A glutamate lodged between two prolines, in a loop near the end of the chain, marks this site on a bacteriophage protein from Burkholderiaceae. The binder is an antibody Fv.

Target sequence: MKAIVEQDLKEAAIAGTIKDFIIEEVEGGFILLTIFARSNVEHVLYTQRKRARTWVNVNSLLEFIVQYKPELPEVRVRLIRRSNN

Starting Fv: VH: QVQLQQSGPELVRPGASVKMSCKASGYTFNFYRMHWVKQRPGQALEWIGMIFPFKGYKTLNQKFRGKATLNVDKSSNTAYMQLSSLTSEDSAVYYCARQEITSYYWGQGTTLTVSS VL: DIQMTQSPASLSASVGETVTITCRASENIYSKLTWYQQKQGKSPQLLVYNAKKLAEGVPSRFSGSGSGTQFSLKINSLQPEDFGGYFCQHLLIFPYTFGGGTKLEVK

Modelled complex:
């Protein structure tokens, strides 16, 4: 996975090059993956401290997504396996 | 209820400029993209561009660079489009449309006639 | 720019018939395709989004299909209110281009 920062999302929103988002469940919350137009490469959204930006509240993450691509009708969520039964 | 009220019809001469408006109500204006679309009689619709008031972003279709200028006035919940250096090719109905997750909410259209 | 090719440009049919309208994208747009109806003198109305999903309040006689570059709108058992204009639009990347449109006329 490649890393991006929010400035990259802002630029992509202006250029209209965001294709999809994926919400990925991790230890302690959710991270955001972005897929740009004409590619299937997943880019993890990072903070300025070079860490994956993590949301505890998925509703806050959904509001964030709408700010960048409000026309997206659905978002995939990747879940952590809860058990190895 | 979402409503987009566009300004009335315009009759102008070639070479002039025109500024048309799209007043929004029934939603939080800043948080939704506003798009502009051109429709000439009997022809396909053309996407002109969009403006996103919350982030201040705007993007024009390359075809309309130098022709169209998009602006908003957040205090009046109004989007504006100015068309410059008008020719007969600019005669059309122009729509504003609010971006939604899956669709647009369309204004009623503004008819522009460029006549010598 | 992604070009959208819509066919046919016009279509005559009778009430009760089934018709199909197609859109072809010049490159893969996945399922990012929207269908609109436009009555003469009116603004467009949403019918189908994301290629196959019916908008709220749209009759089930409308259906969308396709993905990638080939898409169709099917209208089963035409009703008098179904005559008018139809067009597609892609929502993948800017510019969000439209198909050339189809005029559905009563025979």
């Amino acid at each position: 996975m490649k890393a991006i920062v929010e400035q990259d999302l802002k630029e992509a929103a202006i250029a209209g090059t965001i294709k999809d988002f994926i919400i990925e469940e991790v230890e302690g919350g959710f991270i955001l993956l972005t897929i740009f137009a004409r590619s299937n490469v997943e880019h993890v959204l990072y903070t300025q401290r070079k860490r994956a930006r993590t949301w505890v509240n998925v509703n806050s993450l959904l509001e964030f997504i709408v700010q960048y691509k409000p026309e997206l009708p659905e978002v995939r969520v990747r879940l952590i396996r809860r058990s190895n039964n | 209820q979402v409503q987009l009220q566009q300004s009335g019809p315009e009759l102008v001469r070639p070479g002039a400029s025109v500024k048309m408006s799209c007043k929004a109500s029934g939603y939080t204006f800043n948080f939704y993209r506003m798009h502009w679309v051109k429709q000439r009689p009997g022809q396909a619709l053309e996407w002109i561009g969009m403006i996103f008031p919350f982030k201040g972003y705007k993007t024009l279709n390359q075809k309309f660079r130098g022709k169209a200028t998009l602006n908003v006035d957040k205090s009046s919940n109004t989007a504006y489009m100015q068309l410059s250096s008008l020719t007969s090719e600019d005669s059309a109905v122009y729509y504003c449309a609010r971006q939604e997750i899956t669709s647009y909410y369309w204004g009623q259209g503004t008819t522009l006639t460029v006549s010598s | 720019d992604i070009q959208m090719t819509q066919s046919p440009a016009s279509l005559s049919a009778s009430v009760g018939e089934t018709v199909t309208i197609t859109c072809r994208a010049s490159e893969n747009i996945y399922s990012k395709l929207t269908w609109y109806q436009q009555k003469q003198g009116k603004s467009p109305q949403l019918l189908v989004y994301n290629a196959k999903k019916l908008a709220e309040g749209v009759p089930s006689r409308f259906s969308g299909s396709g993905s990638g570059t080939q898409f169709s709108l099917k209208i089963n058992s035409l009703q008098p209110e179904d005559f008018g204009g139809y067009f597609c639009q892609h929502l993948l990347i800017f510019p969000y281009t439209f198909g050339g449109g189809t005029k559905l006329e009563v025979k």

Every structure and every effect on binding described here is a computational prediction, not an experimental measurement. Binder residues carry H: (heavy) or L: (light), numbered sequentially along each chain; target residues have no prefix. Each variant is compared with the parent sequence, the best design so far, which changes only when a variant beats it.

Q: What does H:p.Arg33His + L:p.Phe94Leu do?

A: The variant is less likely to bind, by the model, and has no reliable pose. In the parent, H:Arg33 of CDR-H1 forms a salt bridge with Glu71, hydrogen-bonds to the Tyr68 backbone and rests on Pro70. L:Phe94 of CDR-L3 covers Ala15 and Gly16. Either shorter replacement could be responsible.

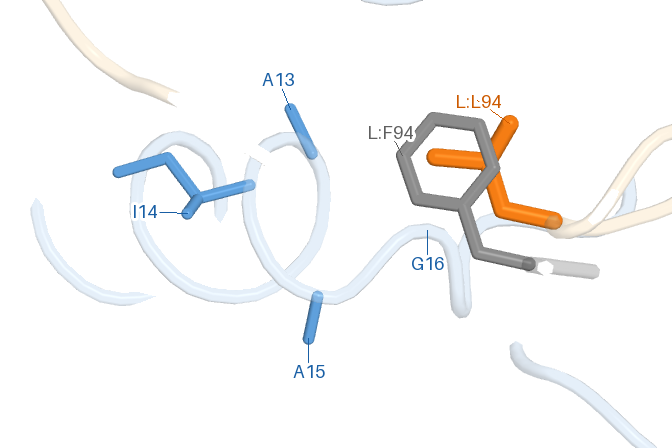
L:p.Phe94Leu near Ala15 and Gly16, with the old side chain gray, the new one orange and target residues blue. Throughout, dashed lines are the polar contacts of just the one model drawn; some don't hold up in repeat predictions, and the text doesn't count them.

Q: How does L:p.Phe94Glu fare?

A: Binding is predicted to be less likely, again without a dependable pose. Ala15 and Gly16 offer a ring a surface to lie on, but probably nothing to compensate a buried charge.

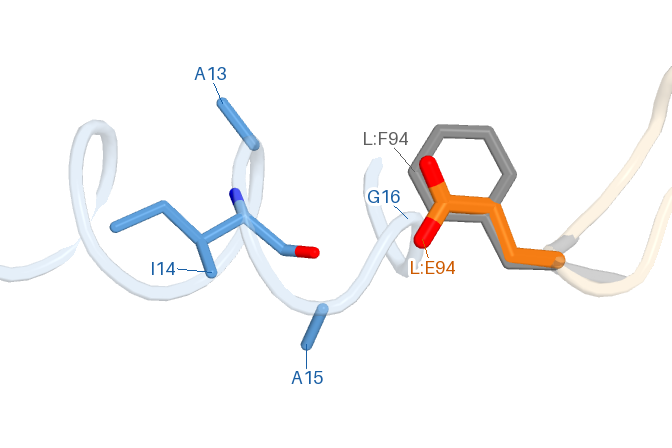
L:p.Phe94Glu, overlaid on the earlier pose, beside Ala15 and Gly16.

Q: What follows from L:p.Tyr30Lys?

A: The model finds it about as likely to bind. This CDR-L1 position trades packing and a hydrogen bond with Lys19 for a salt bridge to Asp20, apparently an even exchange.

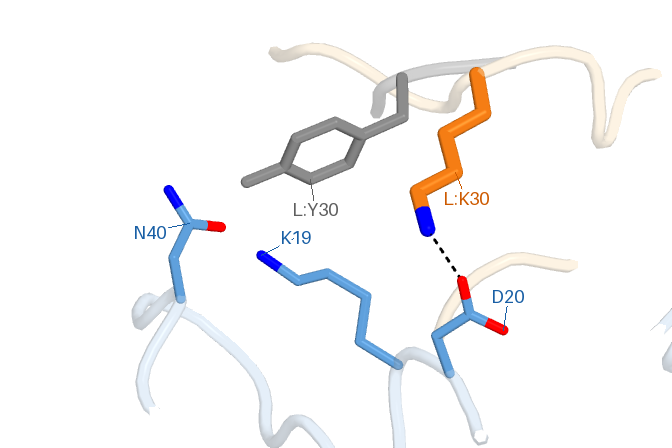
L:p.Tyr30Lys beside Lys19 and Asp20.

Q: What about H:p.Arg33Tyr + H:p.Tyr57Val + L:p.Tyr49Pro?

A: This variant is less likely to bind, by the model, and its placement is uncertain. It removes the charge facing Glu71, the CDR-H2 ring against Lys10 and Ile14, and the framework ring against Pro73. Their separate costs are unknown.

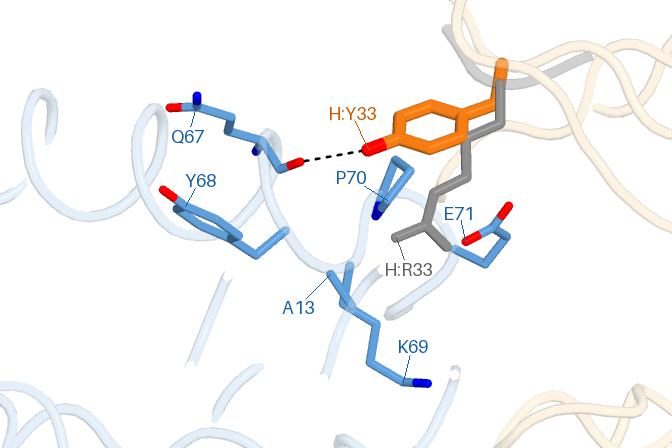
H:p.Arg33Tyr near Tyr68, Pro70 and Glu71.

Q: What is the effect of H:p.Glu100Asp?

A: The predicted likelihood of binding hardly moves. Either acid at this CDR-H3 position only grazes Pro70 and Glu71, so shortening it presumably changes little.

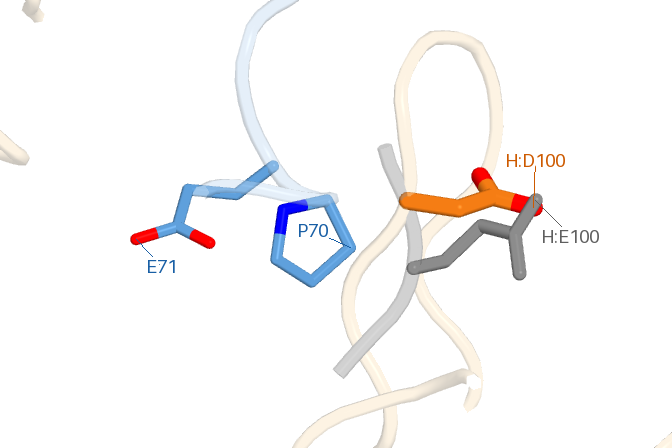
H:p.Glu100Asp near Pro70 and Glu71.

Q: How does H:p.Phe52Gln + L:p.Ser31Glu compare?

A: It is more likely to bind, by the model, and becomes the parent sequence. In CDR-H2, a ring against Gln67 gives way to an amide that hydrogen-bonds to its backbone. L:Glu31 replaces a serine with no lasting contact and sits near the like-charged Asp20. Elsewhere, H:Tyr32 reaches Val66 and H:Arg33 bonds to the Ala13 backbone. The glutamine looks the likelier contributor, though this pair cannot prove it.

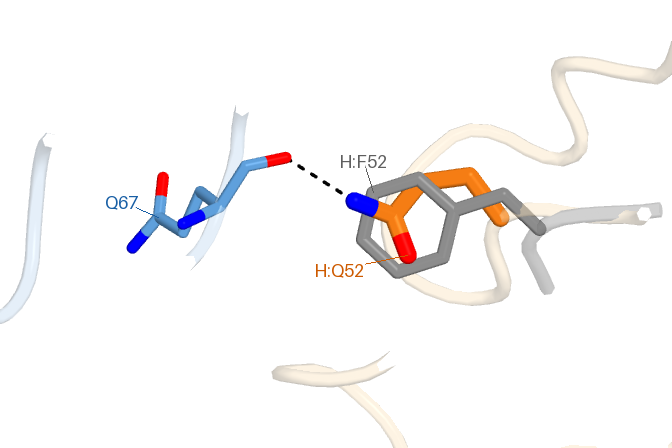
H:p.Phe52Gln beside Gln67.

Q: What does H:p.Ile101Arg do?

A: The model rates binding more likely, and the swap is kept. Like isoleucine, this CDR-H3 arginine lies against Pro73, and it restores a backbone hydrogen bond to Pro70 seen in the starting design. That bond needs no particular side chain, so the contacts only partly explain the gain.

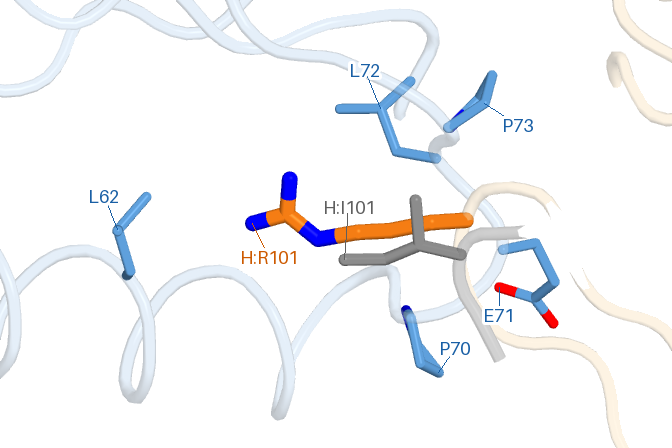
H:p.Ile101Arg near Pro70 and Pro73.

Q: What comes of H:p.Tyr57Leu + H:p.Glu100Asp + L:p.Tyr30Lys?

A: Binding becomes far less likely in the model, with no trustworthy pose. The replaced tyrosines lay against Lys10 and Ile14 (H:Tyr57) and Lys19 (L:Tyr30), while H:Glu100 merely brushed Pro70. The last two swaps were each neutral in an earlier parent, which leaves the leucine, the combination or the changed background as suspects.

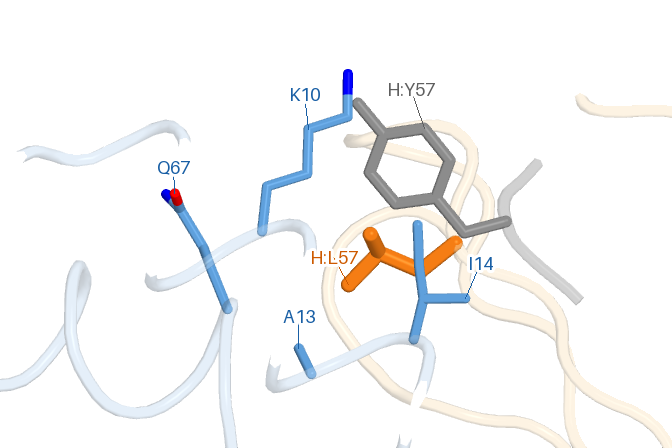
H:p.Tyr57Leu near Lys10 and Ile14.

Q: How does H:p.Gln99His fare?

A: It is far more likely to bind, by the model, and is carried forward. Both residues sit against Glu71 from CDR-H3, but the surroundings shift. H:Thr102 takes over Pro73 from H:Arg101, and the backbones of L:Leu91 and L:Phe94 bond to Lys69 and Gly16. Histidine's rigid, polar ring may fit better beside the carboxylate and help seat the neighboring loops.

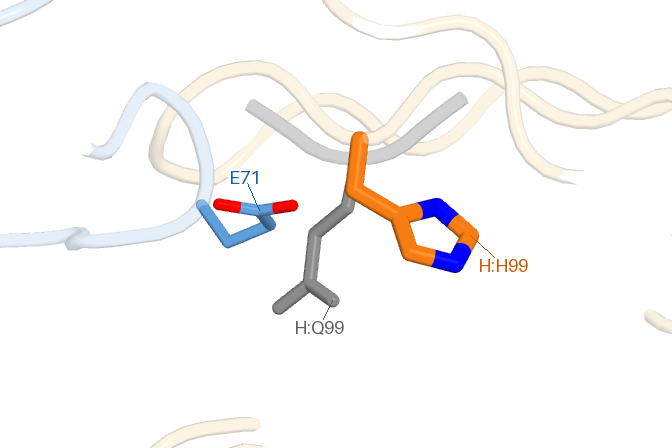
H:p.Gln99His beside Glu71.

Q: What about H:p.Phe31Val + H:p.Lys55Leu + L:p.Tyr30Asp?

A: Predicted to be more likely to bind, this variant becomes the parent sequence. H:Val31 meets Val66, which phenylalanine only skimmed. H:Leu55 removes a positive charge near Lys10 and settles against Gln67 and Tyr68. L:Asp30 replaces packing on Lys19 with a salt bridge, despite nearby Asp20. The H:Gln52 hydrogen bond disappears. Any of the swaps could account for the gain.

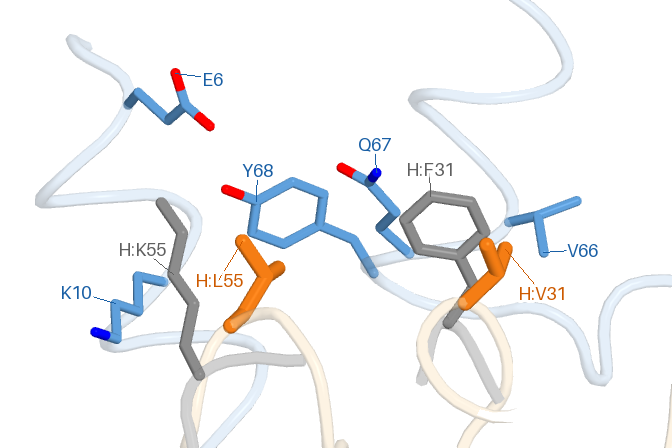
H:p.Lys55Leu + H:p.Phe31Val near Lys10, Val66, Gln67 and Tyr68.

Q: What does H:p.Tyr57Leu do alone?

A: The modelled chance of binding stays about level. Leucine keeps Ile14 but gives up Lys10, Ala13 and a hydrogen bond to the Gln67 backbone, which H:Gln52 now bonds instead. Covering Ile14 may be enough here. Each swap of the earlier H:Leu57 combination has thus been neutral alone, although in different parents.

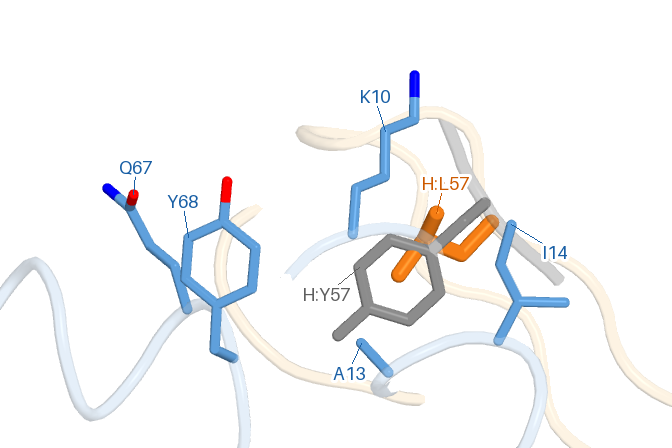
H:p.Tyr57Leu near Ile14 and Gln67.

Q: What follows from L:p.Lys32Tyr + L:p.Phe94Tyr?

A: By the model, this pair is far less likely to bind. L:Tyr32 in CDR-L1 still touches Lys19 and bonds to its backbone, but forfeits the salt bridge to Asp20. L:Tyr94 spreads across Ile14, Ala15 and Gly16, yet loses the backbone hydrogen bond to Gly16.

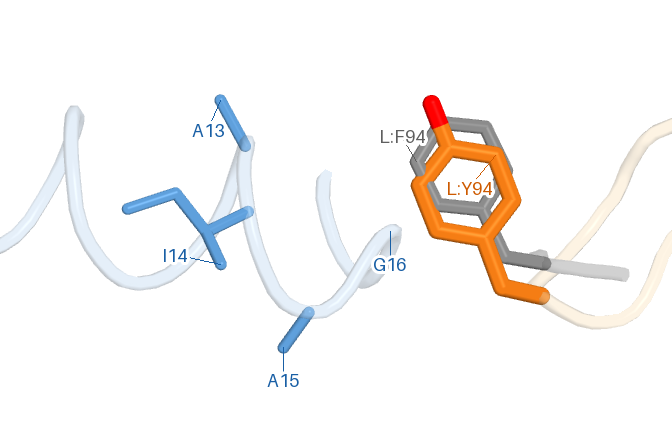
L:p.Phe94Tyr beside Ile14, Ala15 and Gly16.

Q: And L:p.Phe94Tyr by itself?

A: It is less likely to bind, the model says. The Gly16 bond is lost again, as is the one from L:Leu91 to Lys69, so the added hydroxyl may displace the loop. The steeper fall with both swaps suggests that L:Lys32 matters too.

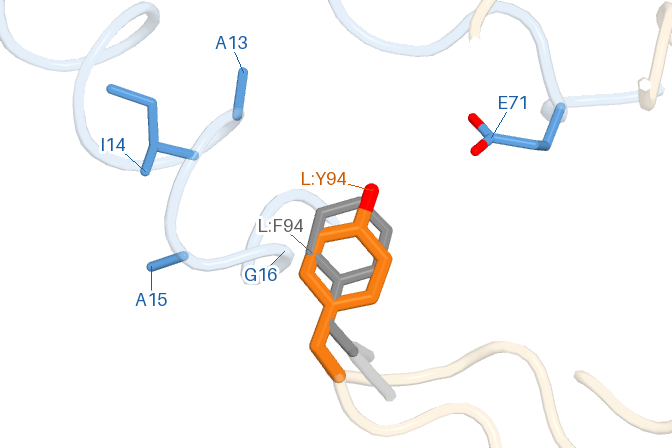
L:p.Phe94Tyr near Ala15, Gly16 and Glu71.

Q: How does H:p.Tyr32Leu + H:p.Arg101Asp + L:p.Glu27Tyr compare?

A: The prediction makes binding far less likely. H:Leu32 keeps Pro70 but loses Val66. H:Asp101 keeps the backbone bond to Pro70 but lacks the Pro73 contact that arginine has in this parent. L:Tyr27 merely leans on Arg38, where glutamate formed a salt bridge. The blame cannot be divided.

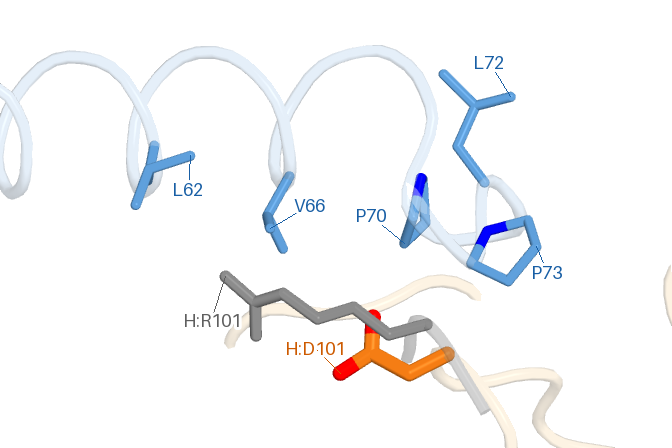
H:p.Arg101Asp near Pro70 and Pro73.

Q: What is the effect of H:p.Tyr57Lys + L:p.Tyr49His?

A: This variant is less likely to bind, by the model. H:Lys57 retains only Ile14, L:His49 still meets Pro73, and H:Leu55 leaves Gln67 and Tyr68. Leucine at H:57 also kept only Ile14 without penalty, so the cause may be a positive charge near Lys10, or the smaller ring on Pro73.

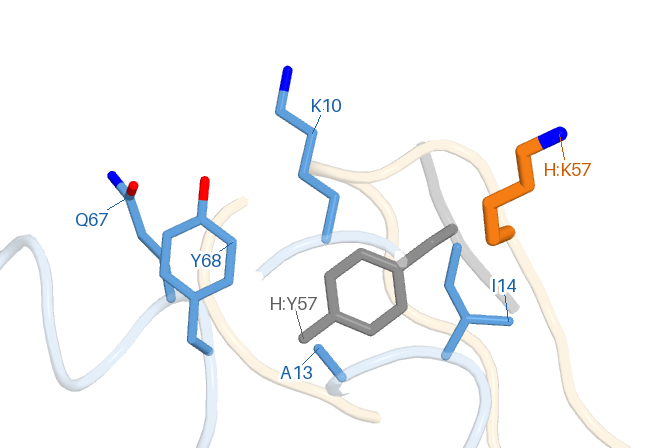
H:p.Tyr57Lys near Lys10 and Ile14.

Q: What does H:p.Val31His do?

A: It leaves the predicted likelihood of binding much the same. Histidine only skirts Val66 and Gln67, suggesting that valine's contact with Val66 contributes little.

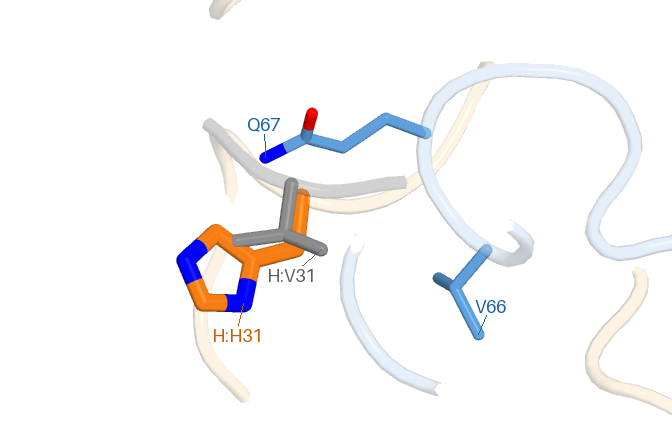
H:p.Val31His near Val66 and Gln67.

Q: What about H:p.Gln52Phe?

A: Restoring phenylalanine makes binding less likely in the model. The ring rests on Gln67, which glutamine hardly touches in this parent, but H:Leu55 loses Gln67 and Tyr68. Glutamine may help here by leaving room for its neighbor.

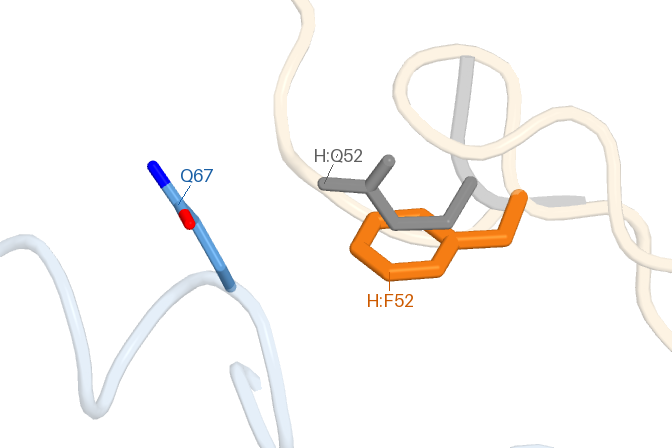
H:p.Gln52Phe beside Gln67.

The best design overall carries H:p.Phe31Val + H:p.Phe52Gln + H:p.Lys55Leu + H:p.Gln99His + H:p.Ile101Arg + L:p.Tyr30Asp + L:p.Ser31Glu. By the model, it is far more likely to bind than the starting Fv, and its interface is predicted with confidence.

Final Fv: VH: QVQLQQSGPELVRPGASVKMSCKASGYTFNVYRMHWVKQRPGQALEWIGMIQPFLGYKTLNQKFRGKATLNVDKSSNTAYMQLSSLTSEDSAVYYCARHERTSYYWGQGTTLTVSS VL: DIQMTQSPASLSASVGETVTITCRASENIDEKLTWYQQKQGKSPQLLVYNAKKLAEGVPSRFSGSGSGTQFSLKINSLQPEDFGGYFCQHLLIFPYTFGGGTKLEVK

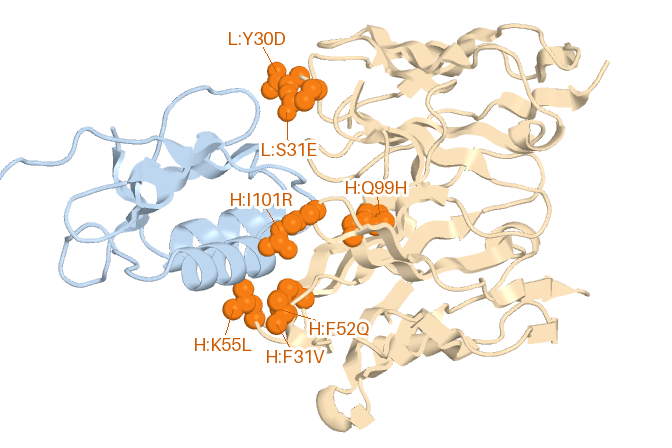
The final complex, with the target pale blue, the binder pale orange and side chains that differ from the start as orange spheres.

The predictions favor surrounding Glu71 with H:Arg33, H:His35, H:His99 and L:Tyr96, with histidine at H:99 the clearest single gain. Around the prolines they favor arginine at H:101, with H:Tyr32 on Pro70 and L:Tyr49 on Pro73. Gly16 suits phenylalanine at L:94, and Ile14 suits tyrosine or leucine at H:57. Near Gln67, glutamine at H:52 is preferred, alongside leucine at H:55.

The favored design also pairs charges: L:Lys32 with Asp20, L:Asp30 with Lys19, L:Glu27 with Arg38 and L:Lys53 with Glu74. H:31 and H:100 appear more forgiving.

The model argues against glutamate or tyrosine at L:94 and phenylalanine at H:52. On evidence from combined swaps only, it also discourages replacing H:Arg33 or L:Lys32, placing lysine at H:57 or aspartate at H:101, and assuming that individually neutral swaps stay neutral together.